Student: The target is cytosolic 40S ribosomal protein Rps20 from Sordariales: MSGYNKEKEFGEAPKVHKIRITLSSRKVQALEKVCSELLERAKSKDLKAKGPVRLPTKTLKIMTRKTPCGEGSKTWDLYEMRIHKRLIDLTAPTEVVKQIIINIEAGVEVEVTIAA

The starting antibody Fv, with each chain numbered sequentially, is: VH: QVQLTESGPGLVAPSQSLSITCTVSGFSLTIYDVHWVRQPPGKGLEWLVVIRSRGKTKYNSALKSRLSISKDNSKSQVFLKMNSLQTDDTAMYYCARGDTMQYWGQGTTLTVSS VL: DIELTQSPATLSVTPGDSVSLSCRASQSLRDGHHWYQQKSHESPRLLIKYLVMLESGIPSRFSGSGSGTDFTLSINSVETEDFGMYFCQQSLSSPGTFGGGTKLEIK

Computed backbone of the complex, before any changes:
Amino acid sequence: MSGYNKEKEFGEAPKVHKIRITLSSRKVQALEKVCSELLERAKSKDLKAKGPVRLPTKTLKIMTRKTPCGEGSKTWDLYEMRIHKRLIDLTAPTEVVKQIIINIEAGVEVEVTIAA
Amino acid sequence: QVQLTESGPGLVAPSQSLSITCTVSGFSLTIYDVHWVRQPPGKGLEWLVVIRSRGKTKYNSALKSRLSISKDNSKSQVFLKMNSLQTDDTAMYYCARGDTMQYWGQGTTLTVSS
Amino acid sequence: DIELTQSPATLSVTPGDSVSLSCRASQSLRDGHHWYQQKSHESPRLLIKYLVMLESGIPSRFSGSGSGTDFTLSINSVETEDFGMYFCQQSLSSPGTFGGGTKLEIK
């Protein structure tokens, strides 16, 4: 016990939090599949979940020059990328939520925030 | 409304087999696990078996040789069978929904007696 | 098999008292620990799930705490309707064992 610091005891009690899961993807079908899977996992753990709530799609527009290949070569191409977003709200301890969000399909980004 | 209802034979002779059915409503067996738990008179709870939503089963190792569980998702029914009954199998038999056993049936009494 | 040991076996109290019921596991359970109440001639009722989550419809005088192998159900200001049996349960591994129970009775 020499040198032991008493400022923090181990075993902080778990607390129930309002947790918001924000999912985003370029692939709307993958996004919907992941949302459905997460909601099913929450149900199987006897948790109440709200959602999915559709958030505004973010559109990224990228303009590039066409290669100079003759007289019309100074034109621009417009490339458009759409990022779809959904959110799901849960009320649970963070450790339980971690079990729900495992093994998410590639191409779907997951952001977890604690709502106050 | 979520509801589970057990039905069984009530009285069975020793060495015979038990067959009891859990009929569920208000939820899908394709989403939720169902457990069986028994309680001898005046005693505590003994977990028997779970059938997972996707069909996998796990049994109480002490009773595994005598138990089998199955379900019919379309009929919303879970079936429990137990062979080689003895008097100490006398108990109330419950089915319960989910990882947390949030919902329980009213139970069905099994008496094993000659 | 994971064994759960509940203590005391019986707890005699007067309404209005605050009490704590203990459940000790033979190995670490993480979040797979739940509490149930069972009144005479009734099915068990879930009180607390995942250590600390109060089930909907359960009075706020009930709370759960603990970690690792030691778990506690607390009842702040016991009411007459609270007398009965209390069981803990682990769902970490098969078989999903229950504790032996604590009887909460009127003094």

Tutor: Every structure and binding effect here comes from computation rather than measurement.

Student: What does L:K49Y do, in the light-chain framework?

Tutor: Predicted affinity is lower, so the starting design remains the reference, our best so far. L:K49 hydrogen-bonds to the backbone of target D46, in a loop. The variant has no reliable pose, but a rigid ring may be unable to reach that backbone as flexible lysine does.

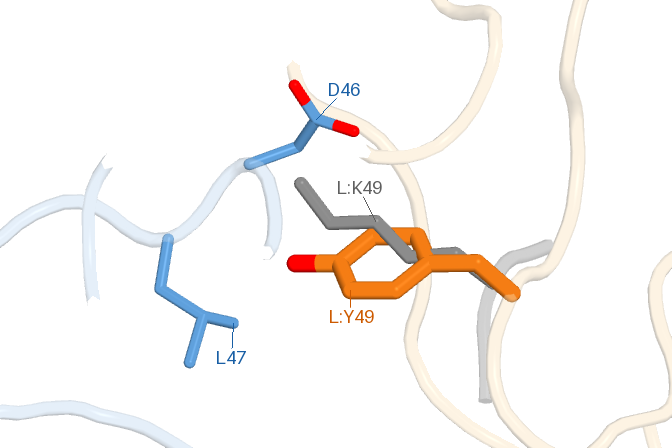
L:K49Y overlaid on the reference pose near D46 and L47, with the old side chain gray, the new one orange and target residues blue. Throughout, dashed lines are the polar contacts of just the one model drawn; the text counts only contacts that most of the models share.

Student: And L:Y50F, next door in CDR-L2?

Tutor: The edit is computed to be unfavorable. L:Y50 hydrogen-bonds to the backbone of target K45 and rests against K45, L47 and V96. Phenylalanine keeps the ring without the hydroxyl, and the model cannot place this variant confidently, which suggests that the hydrogen bond matters.

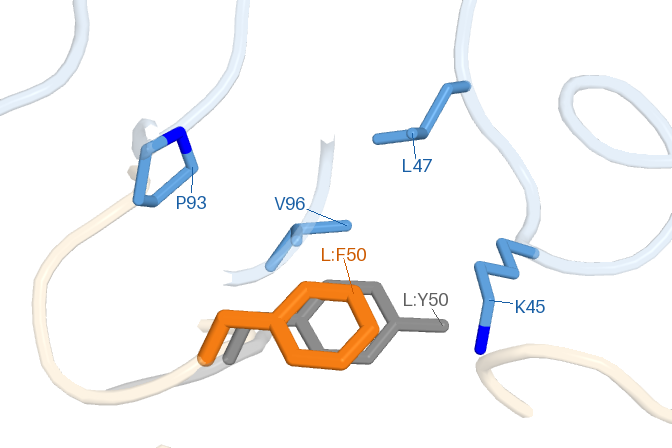
L:Y50F overlaid on the reference pose beside target K45, L47, P93 and V96.

Student: How does H:D99E fare in CDR-H3?

Tutor: Predicted affinity is much higher, and this variant becomes the reference. H:D99 makes a backbone hydrogen bond to target D46. Glutamate preserves it and adds a salt bridge with K45, perhaps helped by its longer reach. Elsewhere, L:V52 picks up target K15 and L:S67 meets P14.

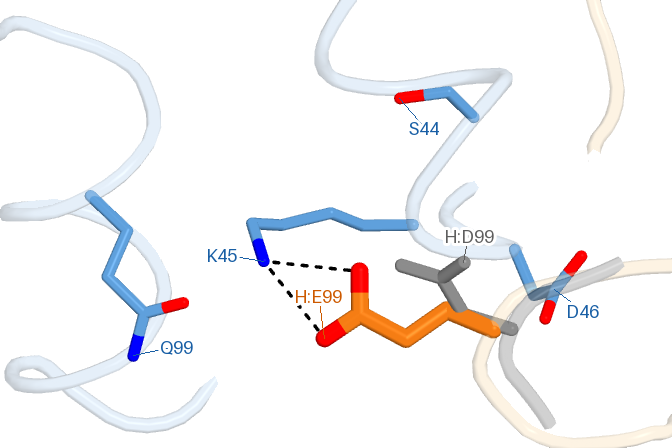
H:D99E with target S44, K45, D46 and Q99.

Student: What happens with L:Y50E?

Tutor: The predicted effect is strongly negative. Tyrosine's bond to the backbone of target K45 and its packing on L47 and V96 give way to an uncertain pose. A charged carboxylate is probably a poor substitute for a ring against those nonpolar side chains.

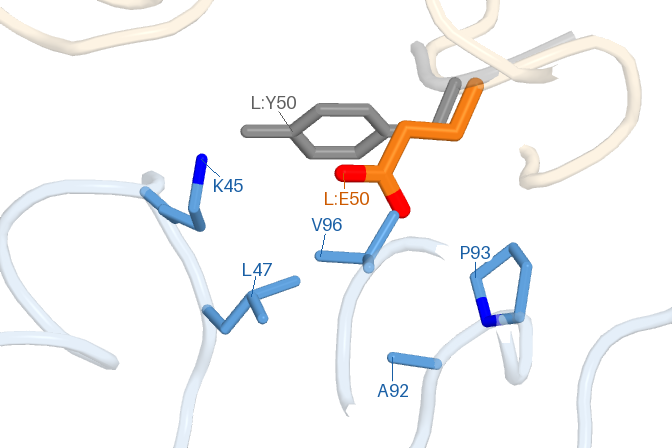
L:Y50E overlaid on the reference pose among target K45, L47, A92, P93 and V96.

Student: Suppose H:Y32F in CDR-H1 comes together with H:E99D?

Tutor: The pair is computed to be highly unfavorable, so both edits are dropped. The contacts do not explain why. H:F32 still touches target K43 and adds S44, while H:D99 retains both the K45 salt bridge and the backbone bond to D46. Undoing the earlier gain is a plausible cause, though the edits are not separated here, and that salt bridge alone evidently cannot account for glutamate's advantage.

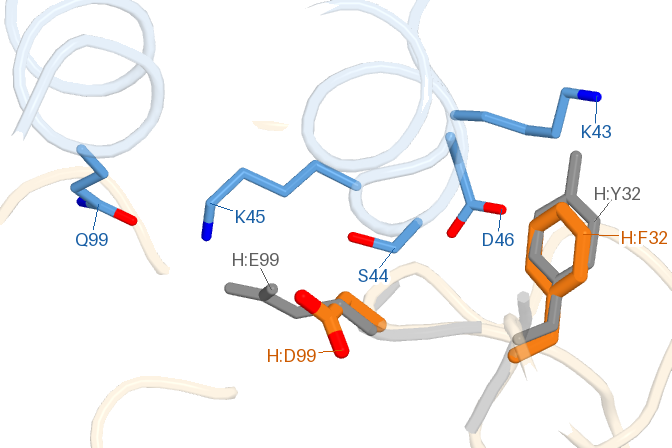
H:E99D and H:Y32F with target K43, S44, K45, D46 and Q99.

Student: What about L:M53Y in CDR-L2?

Tutor: Predicted affinity is far lower. L:M53 lies against a nonpolar patch formed by target V16, L47 and A92. With tyrosine there is no dependable pose. My inference is that flexible methionine follows this surface better than a broad, flat ring.

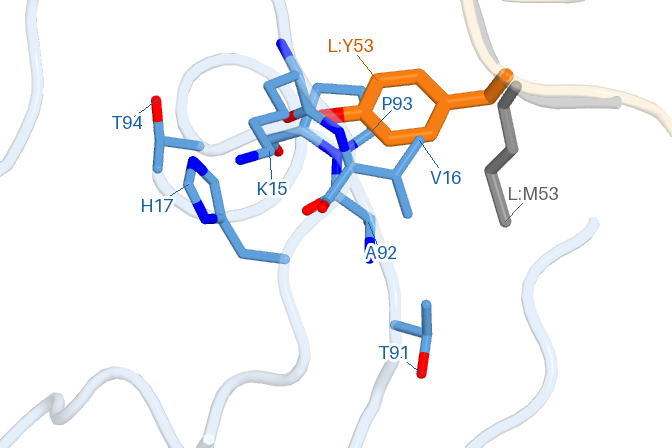
L:M53Y overlaid on the reference pose near target K15, V16, H17 and T91 through T94.

Student: Does L:D31Y in CDR-L1 change anything?

Tutor: Yes, the predicted effect is positive, and the edit joins the reference. L:D31 touches target V96 and hydrogen-bonds to Q99, whereas tyrosine spreads over P14, P93 and E95. A ring suits proline surfaces, and removing a negative charge near E95 may help too. L:R30 also gains a salt bridge with E95, H:I31 shifts from K43 to E40, and L:S67 leaves P14.

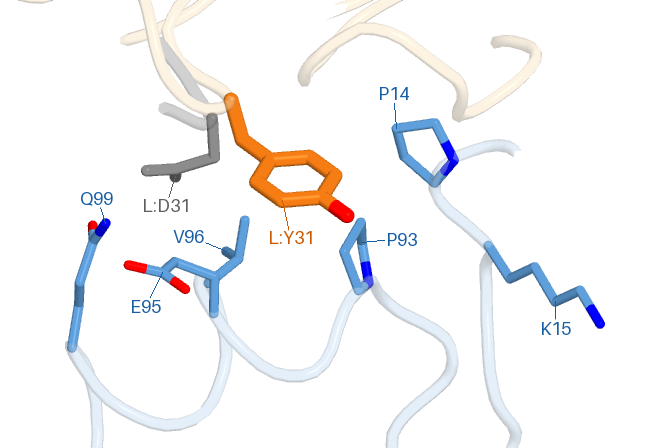
L:D31Y with target P14, K15, P93, E95, V96 and Q99.

Student: How do H:Q102Y in CDR-H3 and L:Y50L do together?

Tutor: Their predicted effect is strongly negative. In the reference, H:Q102 leans on target D46, and L:Y50 ties the K45 backbone to the nonpolar surface of L47 and V96. The variant cannot be positioned reliably. Leucine lacks both ring and hydroxyl, so a loss fits the earlier replacements of L:Y50, but H:Q102Y may contribute as well.

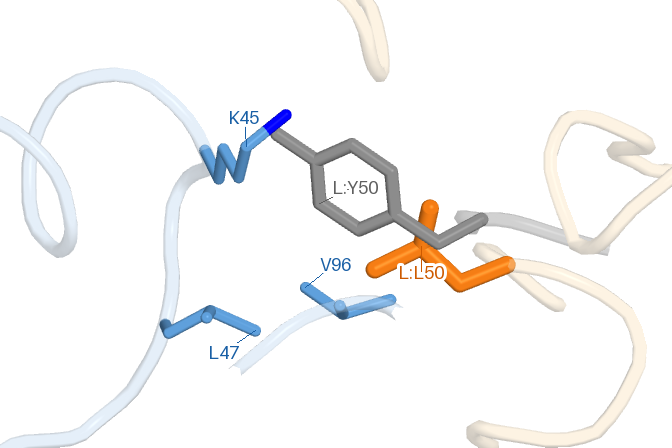
L:Y50L with target K45, L47 and V96.

Student: And L:R30K in CDR-L1 with L:L92E in CDR-L3?

Tutor: This combination is computed to be favorable, and both edits enter the reference. L:K30 packs against target E95 where arginine makes a salt bridge, and L:92 has no persistent target contact before or after. Meanwhile, L:Y31 gains Q99 and releases P93, L:Y50 takes up P93, and H:I31 returns to K43. The interface may be settling into a better fit, but neither edit can be credited alone.

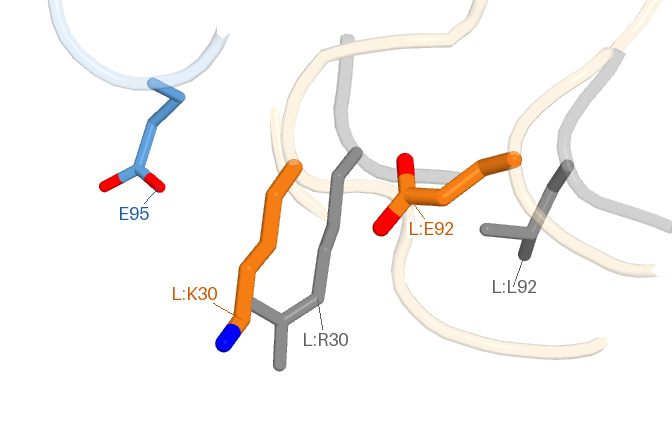
L:R30K and L:L92E, shown with target E95.

Student: What is the result of H:I31S in CDR-H1?

Tutor: Predicted affinity is essentially unchanged, and the reference stays. Isoleucine rests on target K43, which the smaller serine only grazes. H:Y32 also loses S44, and both the H:R97 salt bridge and the H:Q102 contact with D46 disappear. Those contacts seem dispensable in this setting.

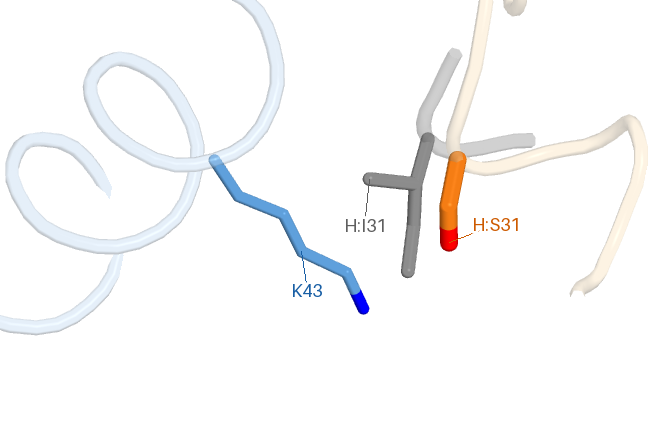
H:I31S beside target K43.

Student: What if L:Y31G is paired with L:Y50D?

Tutor: Predicted affinity falls sharply. L:Y31 covers E95, V96 and Q99 on a target helix, while L:Y50 contacts K45, L47, P93 and V96. No trustworthy pose emerges without them. Glycine offers no side chain and aspartate brings charge to a largely nonpolar site, so either could be responsible.

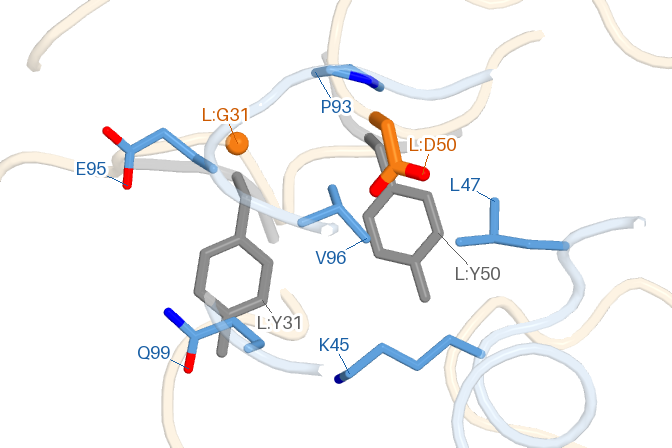
L:Y50D and L:Y31G overlaid on the reference pose near target K45, L47, P93, E95, V96 and Q99.

Student: How does L:M53Y behave on the present reference?

Tutor: It is again computed to be unfavorable, though less severely. This time there is a pose to read. Tyrosine keeps methionine's contacts with target V16, A92 and P93, adds T91, and hydrogen-bonds to the backbones of H17 and A92, but it loses L47. The new bonds apparently do not make up for a poorer fit to the nonpolar patch.

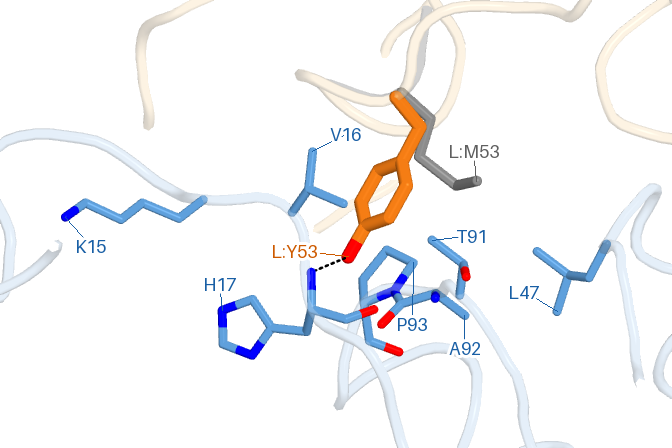
L:M53Y among target K15, V16, H17, L47, T91, A92 and P93.

Student: What about H:I31S combined with L:P95Q in CDR-L3?

Tutor: The predicted effect is neutral, and neither edit is kept. Serine trades isoleucine's packing on target K43 for glancing contact with E40, K43 and S44. Neither proline nor glutamine at L:95 engages the target consistently, which fits the lack of change.

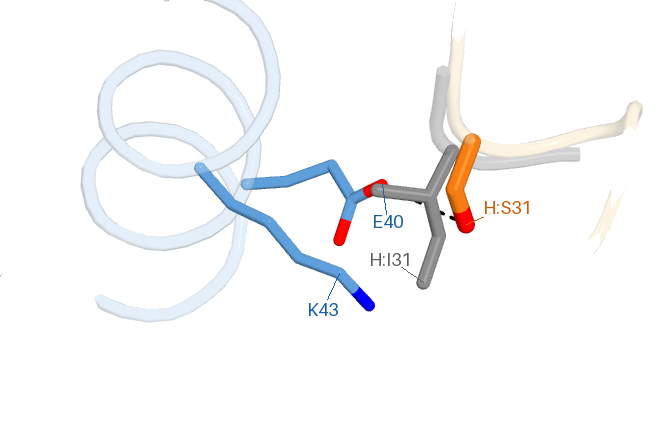
H:I31S near target E40 and K43.

Student: And H:R54S, over in CDR-H2?

Tutor: Predicted affinity holds about level, so the reference keeps arginine. Neither side chain makes lasting contact with the target, so removing this positive charge probably leaves the interface with little to lose.

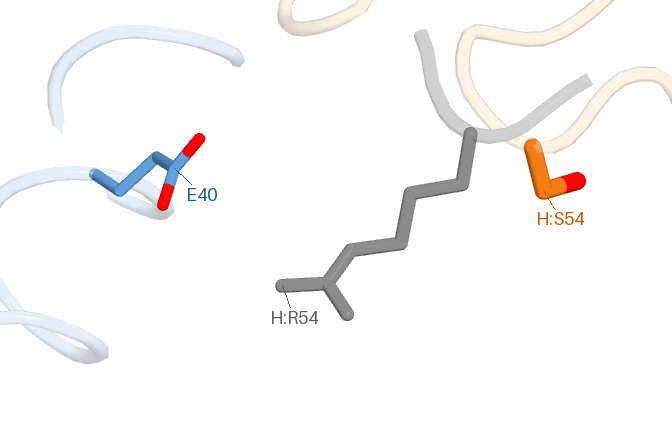
H:R54S, shown with target E40.

Student: What does H:G98R do in CDR-H3?

Tutor: Its predicted effect is negative. Glycine hardly meets target D46, whereas arginine forms a salt bridge with it, packs against it and S44, and hydrogen-bonds to the K43 backbone. L:K49 also gains a salt bridge with D46. However, H:R97 loses its own, H:I31 and H:Y32 let go of K43 and S44 respectively, and acidic L:E55 ends up close to D46. Crowding and like-charge repulsion may outweigh the gains.

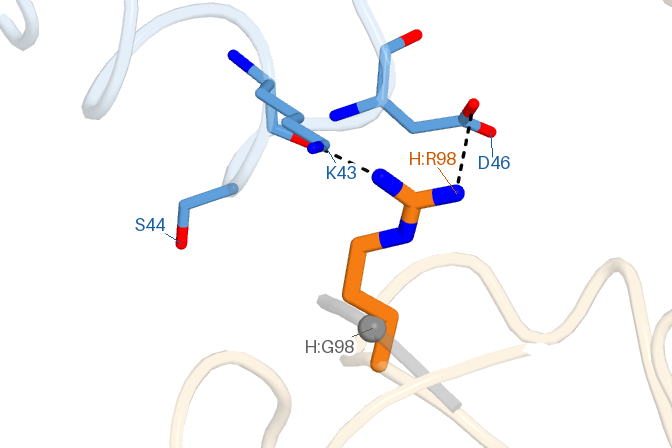
H:G98R with target K43, S44 and D46.

Student: How does H:Y32H compare?

Tutor: It is computed to be about neutral and is not carried forward. Tyrosine lies against target K43 and S44 near the end of a helix, and histidine retains only K43. A smaller ring seems sufficient here.

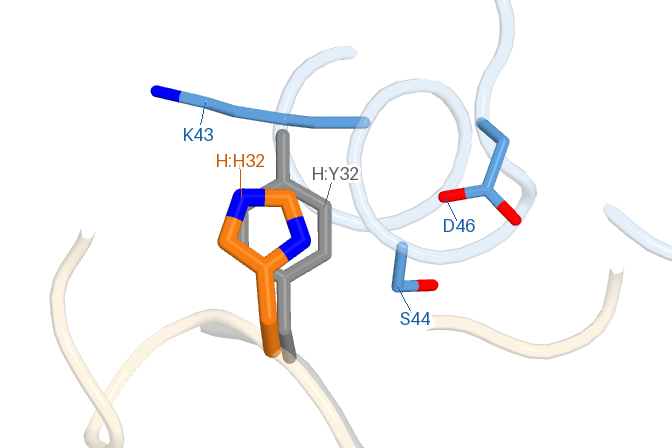
H:Y32H with target K43, S44 and D46.

Student: What comes of H:I31S with L:E55D in CDR-L2?

Tutor: Predicted affinity barely moves, leaving the reference in place. H:S31 just brushes target E40 and K43 instead of packing on K43, and neither acid at L:55 has a stable target contact. As with H:I31S alone, H:Y32 slips off S44, and H:R97 and H:Q102 lose their interactions with D46, at no evident cost.

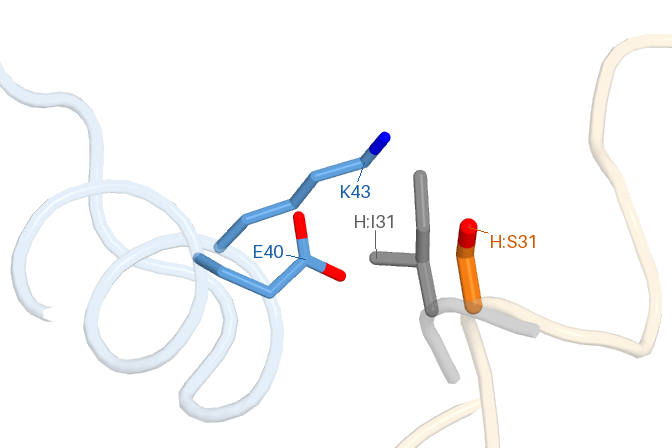
H:I31S alongside target E40 and K43.

Student: And H:I31S with L:S94D in CDR-L3?

Tutor: The predicted effect is negligible, so the reference stands. Serine again replaces packing on target K43 with a light touch on E40 and K43, while H:Y32 loses S44 and H:Q102 loses D46. L:94 makes no regular target contact as either residue, which may be why the added charge is tolerated.

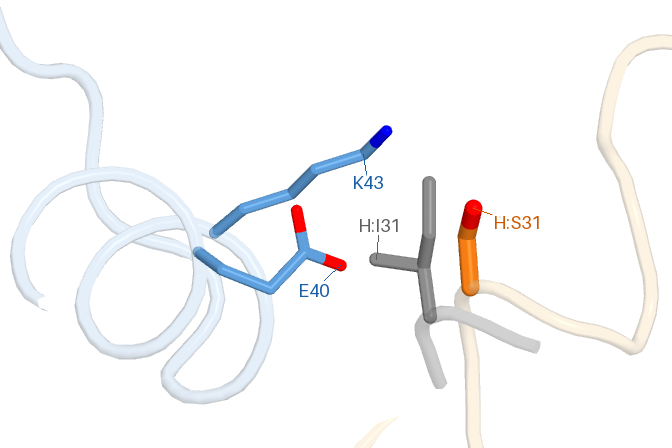
H:I31S next to target E40 and K43.

Student: Which design is best overall?

Tutor: The reference carrying H:D99E, L:R30K, L:D31Y and L:L92E. Its modelled interface is confident, and its predicted affinity is far higher than at the start. Its sequence is: VH: QVQLTESGPGLVAPSQSLSITCTVSGFSLTIYDVHWVRQPPGKGLEWLVVIRSRGKTKYNSALKSRLSISKDNSKSQVFLKMNSLQTDDTAMYYCARGETMQYWGQGTTLTVSS VL: DIELTQSPATLSVTPGDSVSLSCRASQSLKYGHHWYQQKSHESPRLLIKYLVMLESGIPSRFSGSGSGTDFTLSINSVETEDFGMYFCQQSESSPGTFGGGTKLEIK

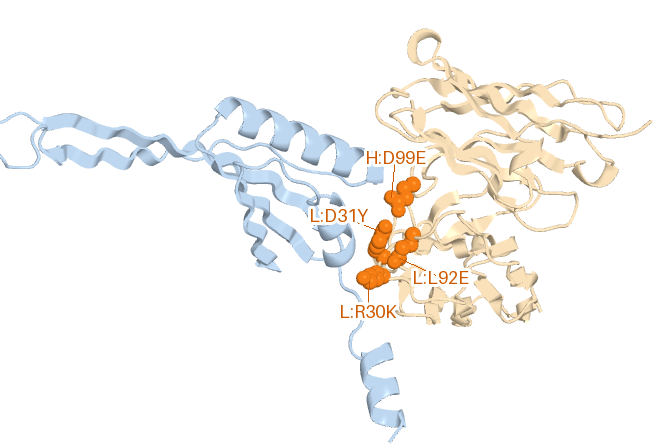
The final complex, with the target pale blue, the binder pale orange and side chains that differ from the start as orange spheres.

Student: So what does this target want from a binder?

Tutor: The predictions favor a polar grip on target K45 and D46, with nonpolar packing beside it. Glutamate at H:99 pairs with K45, H:T100 hydrogen-bonds to D46, and lysine at L:49 reaches the D46 backbone. L:50 calls for tyrosine, which both bonds to the K45 backbone and covers L47, P93 and V96. Flexible methionine at L:53 suits the patch of V16, L47, A92 and P93, with L:L51 and L:V52 resting on nearby P14. Against the helix bearing E95, V96 and Q99, tyrosine at L:31 is preferred to aspartate. L:K30 and L:E92 are supported only as a pair.

The predictions argue against replacing L:Y50, even with phenylalanine, against tyrosine at L:49 or L:53, and against crowding D46 with arginine at H:98. There is more freedom at H:31 and H:32, and the edits at H:54, L:55, L:94 and L:95 appear to make little difference. Extra hydrogen bonds or salt bridges do not ensure higher predicted affinity when they disturb the surrounding fit.